# Fitting a nanobody to CbiX

How can a protein grip a surface where charged side chains, which prefer water, lie among nonpolar ones, which prefer burial? Our nanobody faces this problem on the helices and strand of cobalamin biosynthesis protein CbiX from an unclassified Limnohabitans.

Target sequence: MTDTRSPALLLFAHGSRDPAWREPLDAVCQRIAVQYPGHCELAFLEFMQPELSDALEALAQEGEQSIVVVPFFWASGKHIKTDLNEAIDRFCQAHPKVTVQVSTALGEATAVQAALVDYALSCAVMTSKL

Starting nanobody: QVQLVESGGGLVQAGGSLRLSCAASGRTSSIRFMGWFRQAPGKEREFVAAIRWSNGRTYYADSVKGRFTISRDNAKNTVYLQMNSLKPEDTAVYYCAALRRVFPYESPSAYNYWGQGTQVTVSS

In silico complex, binder last:
Amino acid sequence: MTDTRSPALLLFAHGSRDPAWREPLDAVCQRIAVQYPGHCELAFLEFMQPELSDALEALAQEGEQSIVVVPFFWASGKHIKTDLNEAIDRFCQAHPKVTVQVSTALGEATAVQAALVDYALSCAVMTSKL
Amino acid sequence: QVQLVESGGGLVQAGGSLRLSCAASGRTSSIRFMGWFRQAPGKEREFVAAIRWSNGRTYYADSVKGRFTISRDNAKNTVYLQMNSLKPEDTAVYYCAALRRVFPYESPSAYNYWGQGTQVTVSS
Repeated sequence: MTDTRSPALLLFAHGSRDPAWREPLDAVCQRIAVQYPGHCELAFLEFMQPELSDALEALAQEGEQSIVVVPFFWASGKHIKTDLNEAIDRFCQAHPKVTVQVSTALGEATAVQAALVDYALSCAVMTSKL
Repeated sequence: QVQLVESGGGLVQAGGSLRLSCAASGRTSSIRFMGWFRQAPGKEREFVAAIRWSNGRTYYADSVKGRFTISRDNAKNTVYLQMNSLKPEDTAVYYCAALRRVFPYESPSAYNYWGQGTQVTVSS
């Protein structure tokens, strides 16, 4: 039985032909699992599995009724936003009882920007190990 | 939050069979996959088999396909690995693991919970 009180988080990233590229993203998923009662999946635009449609379908097959897609992009440009919306629309037509919401892109989130500022400043001051 | 306990390991002659069991307890409703991994001395932990909990679909490493069968008993929250036609190269510590994601089920680093392992030794 799934935890129906918490939406599934679907982290959506570009992907890369370099298999190591996903490792920090998988680390984020592991950290979420420690503190989030719901489920988290990672999907890619290209080059890596699963792609977005496959991940959405897999979550529906697990009985998820609410999915929040979190774009792990600096910003959602017009092409990314259009392709994302088209995939979600097709999925929702096939699964009308599943709710899908899309957050702002990672780089556009105020909390992320604050952390990036702190990190960048720390690199300028006395950081030798980063 | 999830505890996994393996059993069924031991010493067996080449060509023989063993059946491993892994009982899951705790907050098992969050599990998407149960799997078996193995680690021989001096080698990395490698994927053996996995079963998707929602639909029972099974997945196998090429090296064990046709010889090993993963199965489940939902009532007992238990997964099994039937190992037939065993070879000396199957000698390893076998680990049960549970995954809260659907992807990637072959990657040991993705798995959230691990048992302590059970030794399987195949003698010639």

Every structure and binding verdict here is computed, not measured. Numbering is sequential along each chain, without antibody conventions. Substitutions are always in the binder, and each mutant is compared with the template, the best design so far.

## Mutant 1

Could R101→K and F103→L give the binder a tighter hold?

Prediction: No, a far looser one. In the template's CDR3, R101 forms a salt bridge with target D26, and F103 rests against target P50 and A58. The mutant has no reliable pose, so we cannot say which contact fails.

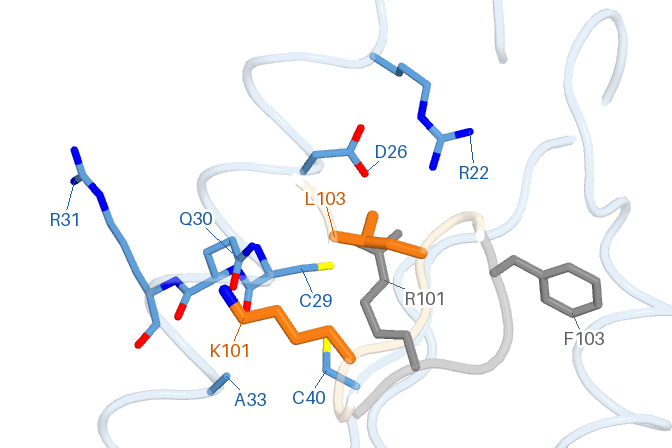
R101→K and F103→L overlaid on the template pose, with old side chains gray, new ones orange and target residues, including D26, blue. The close-ups each come from a single predicted structure, whose polar contacts are dashed; the text goes by what most predictions agree on, which may be fewer bonds.

## Mutant 2

Suppose R100→H and N112→E were present. Would this be a poorer binder?

Prediction: Yes, much poorer. Binder R100 hydrogen-bonds to the target backbone at A33, P37 and G38, and binder N112 to target Q30. Shortening one donor and removing another could be costly, though the new placement is uncertain.

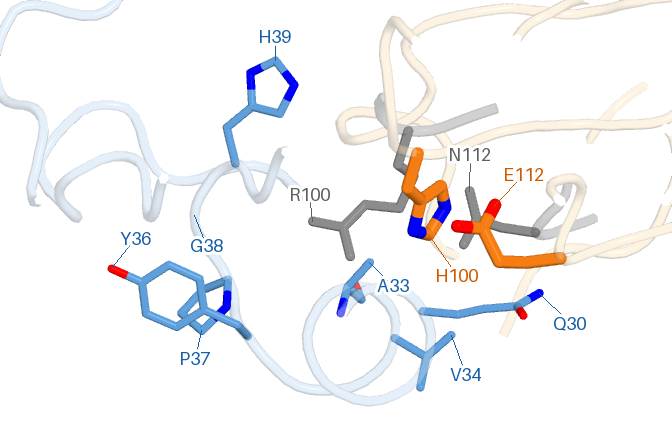
R100→H and N112→E near target Q30, A33 and G38.

## Mutant 3

Would R32→Q, R52→I, V102→R and F103→N strengthen the grip?

Prediction: No, they weaken it greatly. Both arginines that pair with target E62 disappear, and two nonpolar neighbors of target A58 turn polar. No convincing pose emerges.

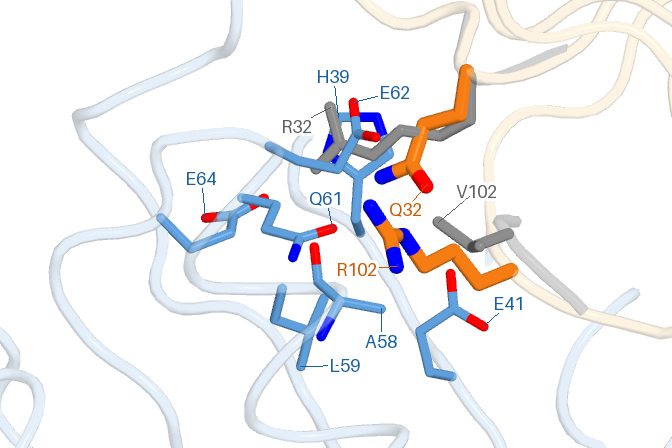
R32→Q and V102→R on the template pose near target E41 and E62.

## Mutant 4

Does binding survive R100→L and V102→L intact?

Prediction: Yes, and it improves greatly. Binder position 100 trades hydrogen bonds for packing against target A33 and V34. L102 keeps its backbone bond to target E41 and additionally reaches H39.

In CDR1, R27 gains a bond to the backbone of target V34, while binder R32 loses its salt bridges. Burying nonpolar surface plausibly outweighs the lost polar contacts, for which water competes. Both leucines enter the template.

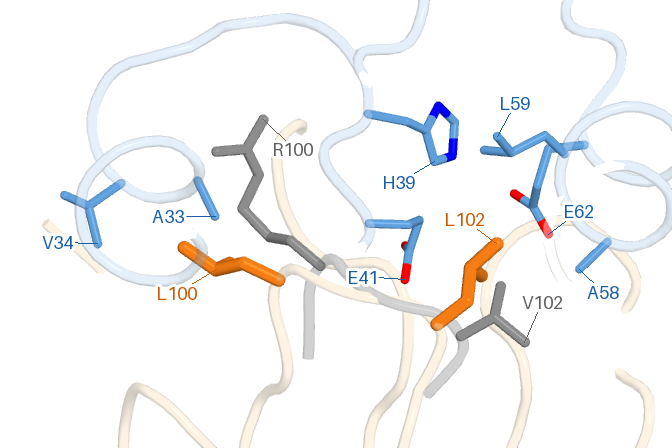
R100→L and V102→L near target A33, V34 and H39.

## Mutant 5

Suppose we introduce R52→I, R101→K, F103→W and S109→G. What happens to binding?

Prediction: It probably weakens sharply, with no dependable pose. Isoleucine cannot reproduce R52's polar bonds to target A58, Q61 and E62, and tryptophan may crowd target P50, but neither effect is isolated.

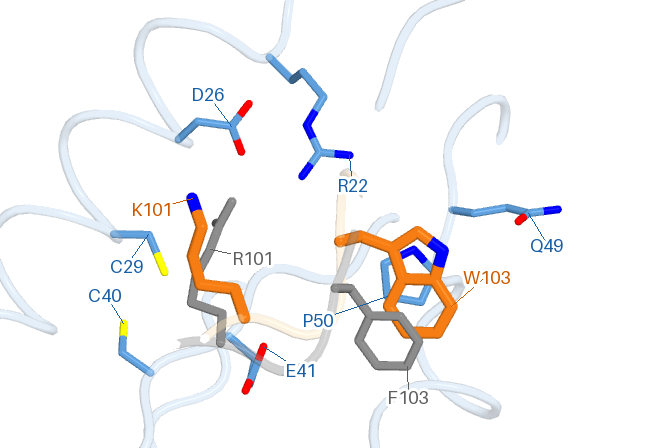
F103→W and R101→K near target D26 and P50.

## Mutant 6

As we decide what to keep, should R27→S, R32→Y, S54→R and R101→H make binding worse?

Prediction: Yes, far worse. The outgoing residues make polar contacts with target V34, G38, E62 and D26, respectively. All three binding loops change together, and their new contacts are unresolved.

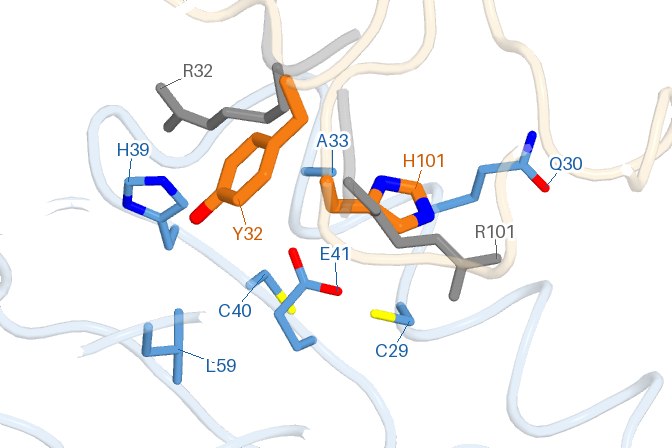
R101→H and R32→Y on the template pose near target C29 and H39.

## Mutant 7

Could R101→N and S109→F tighten the hold?

Prediction: No, it loosens greatly. Asparagine lacks the charge that pairs with target D26, and a bulky ring replaces a serine grazing target Q30. Without a trustworthy pose, either could be responsible.

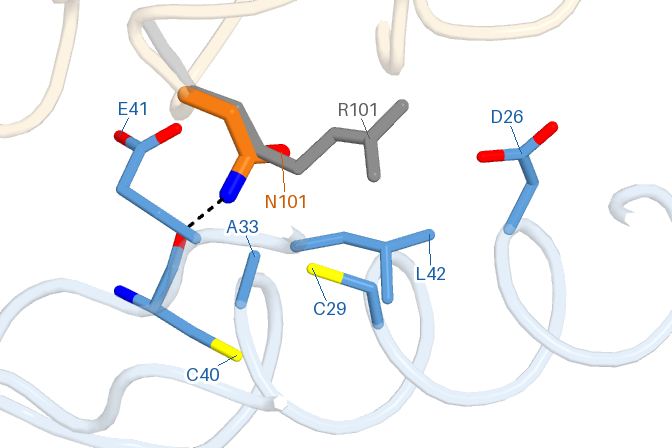
R101→N near target D26 and C29.

## Mutant 8

Suppose N55→L and P104→L were present. Would binding be poorer?

Prediction: No, better. L104 packs against target R22, which proline only brushed, and L55 brings CDR2 a faint new contact with target Q61. Binder R32 also regains salt bridges to target E62 and E64. Arginine has a hydrocarbon stem, which may explain why leucine suits this charged neighbor. Both substitutions join the template.

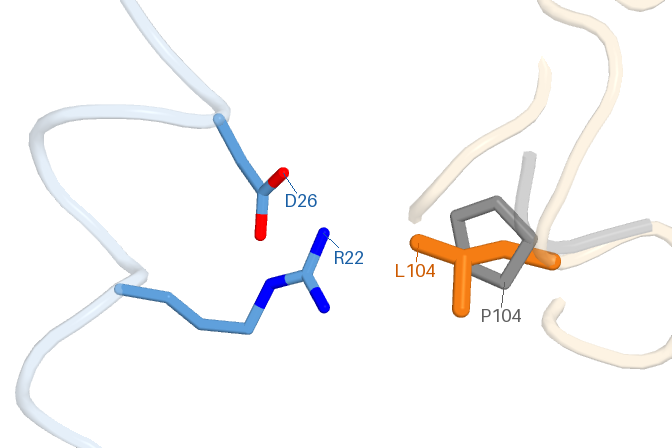
P104→L near target R22 and D26.

## Mutant 9

Would F33→I, R57→N, R101→T and A110→L strengthen the grip?

Prediction: Yes, they strengthen it. Position 101 gives up its salt bridge to target D26 but escapes the like charge of target R22, and the threonine settles against target E41. L110 now covers target D26, and its backbone bonds to target Q30.

Less repulsion and more packing may explain the gain, since binder positions 33 and 57 make no steady contact before or after. All four substitutions are carried forward.

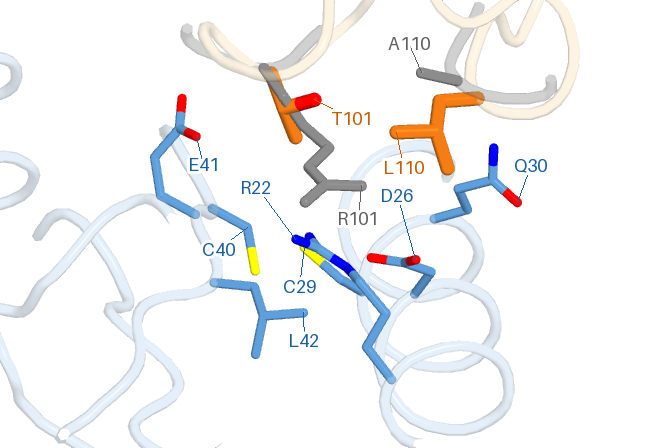
R101→T and A110→L near target R22, D26 and E41.

## Mutant 10

Does binding survive I33→F, L100→T, T101→R and L102→I intact?

Prediction: No, it weakens. T100 loses leucine's snug fit against target A33 and V34, while I102 exchanges target H39 for L59. R101 restores both attraction to target D26 and repulsion from target R22, which binder L104 no longer covers. The salt bridge apparently cannot repay these losses.

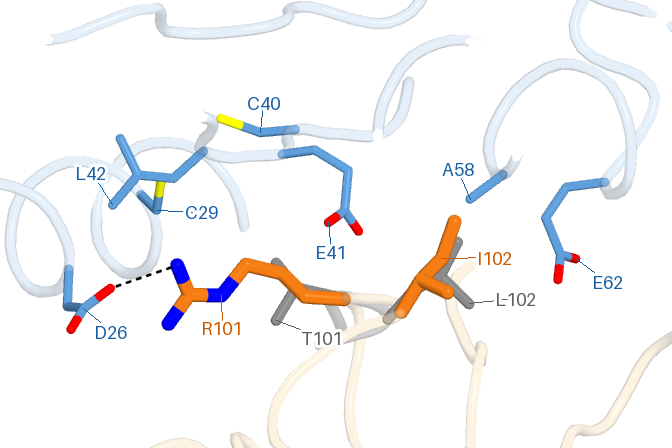
L102→I and T101→R near target D26, E41 and A58.

## Mutant 11

Suppose we introduce R27→P, R32→F, L102→K and F103→I. How does binding respond?

Prediction: It probably falls steeply, and no clear pose remains. Proline cannot supply R27's hydrogen bonds to the target backbone at V34 and Y36, and lysine puts a charge where leucine was closely packed.

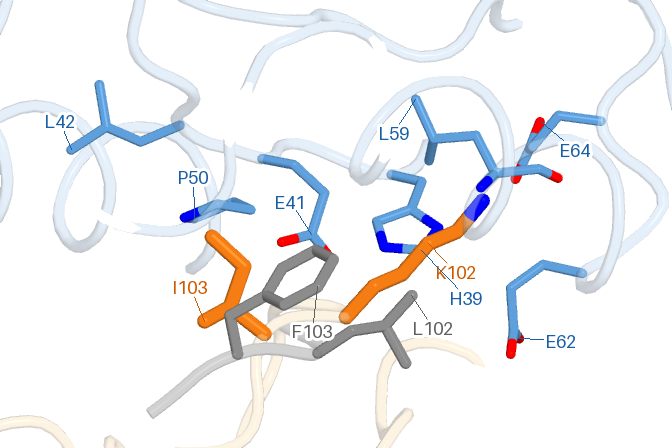
F103→I and L102→K on the template pose near target E41 and P50.

## Mutant 12

Should the mutant with R32→Q and L55→V bind worse than the template?

Prediction: Yes, far worse. Yet Q32 still lies against target H39, and V55 still skims target Q61. Binder S109 loses its backbone bond to target Q30, but the contacts hardly explain so large a drop.

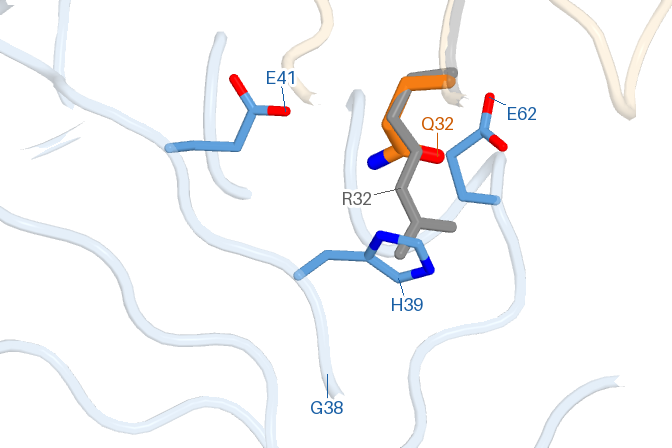
R32→Q near target H39 and E62.

## Mutant 13

Could R27→M and Y111→E give a tighter hold?

Prediction: No, a much looser one, with no settled pose. Methionine cannot donate arginine's hydrogen bonds to target V34 and Y36. Glutamate, replacing a tyrosine that grazes target Q30, may also suit this acidic site poorly.

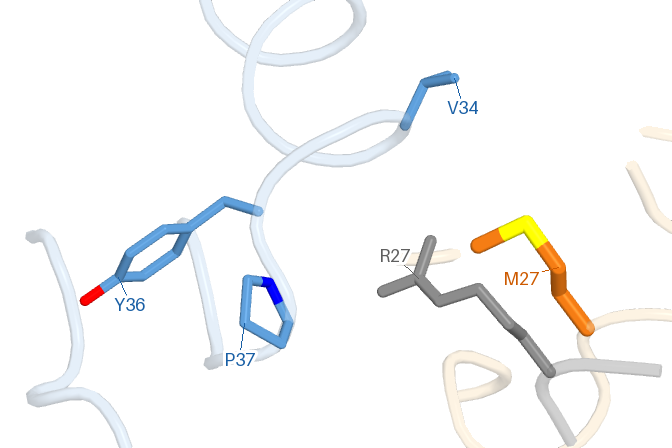
R27→M near target V34 and Y36.

## Mutant 14

Suppose L55→G, T101→G, L104→G and L110→K were present. Would the binder be poorer?

Prediction: Yes, much poorer. The glycines reduce or erase contact with target Q61, E41 and R22, and may loosen the loops. K110 pairs with target D26 but sits near the positive R22, so the new salt bridge probably comes at a price.

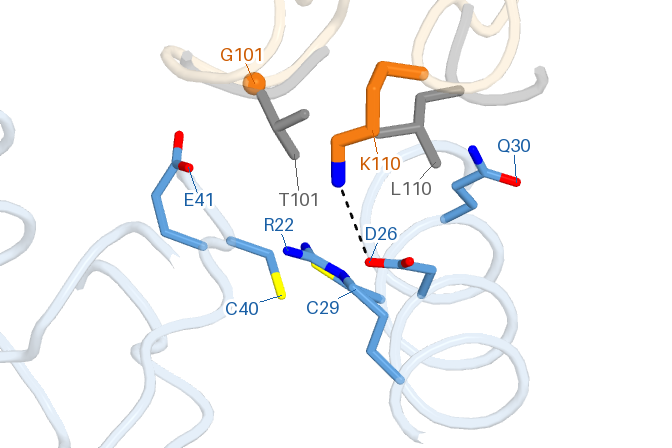
L110→K and T101→G near target R22, D26 and E41.

## Mutant 15

Would L55→V and F103→I strengthen the grip?

Prediction: No, they weaken it greatly. The F103 ring spans target E41, P50, A55 and A58, whereas isoleucine reaches only L42 and P50. That loss is a plausible cause, although L55→V, still just touching target Q61, also appears in mutant 12 and may contribute.

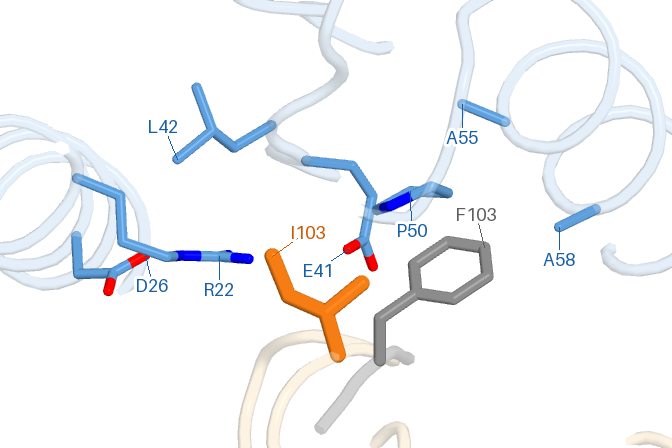
F103→I near target L42, P50 and A58.

## Mutant 16

Does binding survive R32→L, R52→N, L102→Y and F103→Y?

Prediction: No, it weakens severely. Asparagine cannot keep R52's salt bridge to target E62, and two tyrosines may overfill the space around target E41 and A58. The pose is too uncertain to tell.

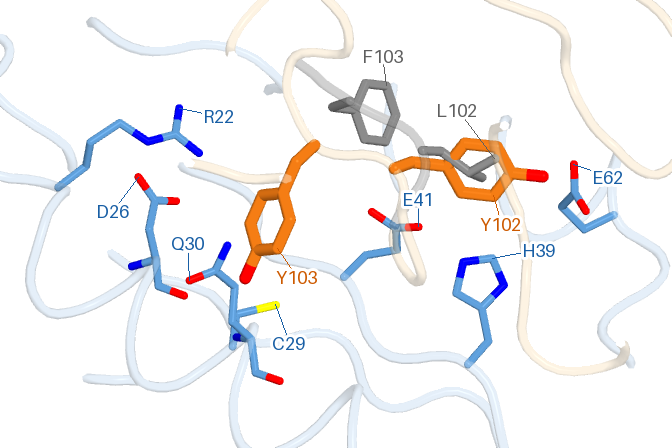
L102→Y and F103→Y on the template pose near target H39 and E41.

## Mutant 17

Suppose we introduce S54→N and Y111→Q. What becomes of binding?

Prediction: It probably weakens greatly. N54 keeps the hydrogen bond to target E62, and position 111 loses only a glancing contact with target Q30. These contacts leave the decline unexplained.

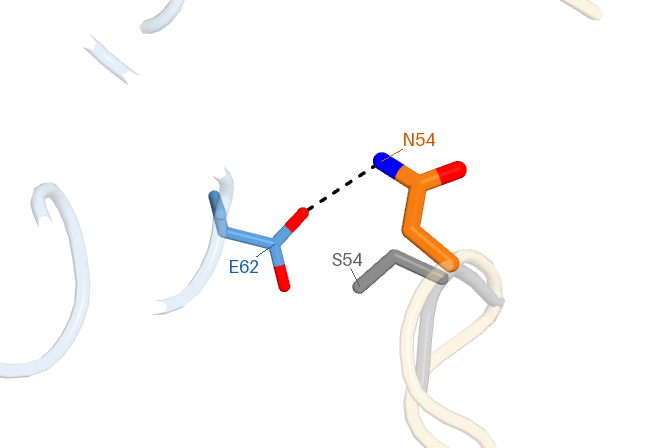
S54→N near target E62.

## Mutant 18

Should S54→M and Y111→W leave us with a worse binder than the template?

Prediction: Yes, far worse. M54 presses against target E62 without serine's hydrogen bond, perhaps shielding that charge from water at a cost. Binder R52 loses its bonds to target A58 and Q61, while W111, like tyrosine, only brushes target Q30.

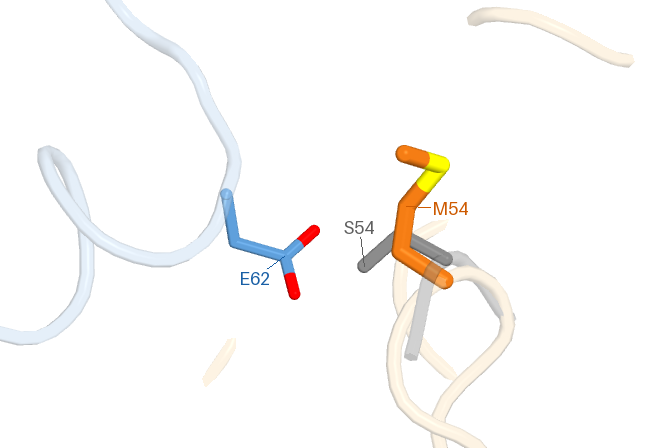
S54→M near target E62.

## What this target asks of a binder

The best design is mutant 9, with a confidently modelled interface and far better predicted binding than the start. It carries F33→I, N55→L, R57→N, R100→L, R101→T, V102→L, P104→L and A110→L.

Final sequence: QVQLVESGGGLVQAGGSLRLSCAASGRTSSIRIMGWFRQAPGKEREFVAAIRWSLGNTYYADSVKGRFTISRDNAKNTVYLQMNSLKPEDTAVYYCAALLTLFLYESPSLYNYWGQGTQVTVSS

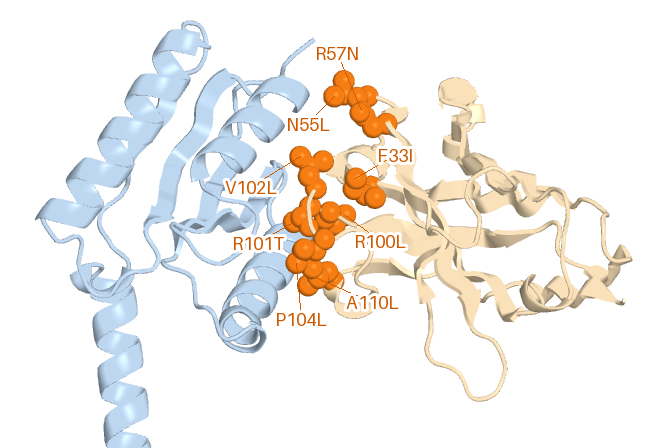
The final complex, with target pale blue, binder pale orange and substituted side chains as orange spheres.

The predictions favor a largely nonpolar CDR3 face. Leucine 102 and phenylalanine 103 cover target E41 and A58, while leucines 100, 104 and 110 meet target V34, R22 and D26, respectively, with a small, neutral threonine at 101. Around them, the favored design keeps polar anchors: R27 for the target backbone, and R52 and S54 for target E62. It also retains binder R32 and Y111, whose roles are less clear.

The predictions discourage stripping those anchors, replacing F103, shrinking the leucines or placing positive charge beside target R22. Because the substitutions always come in groups, each preference for a single position remains an inference.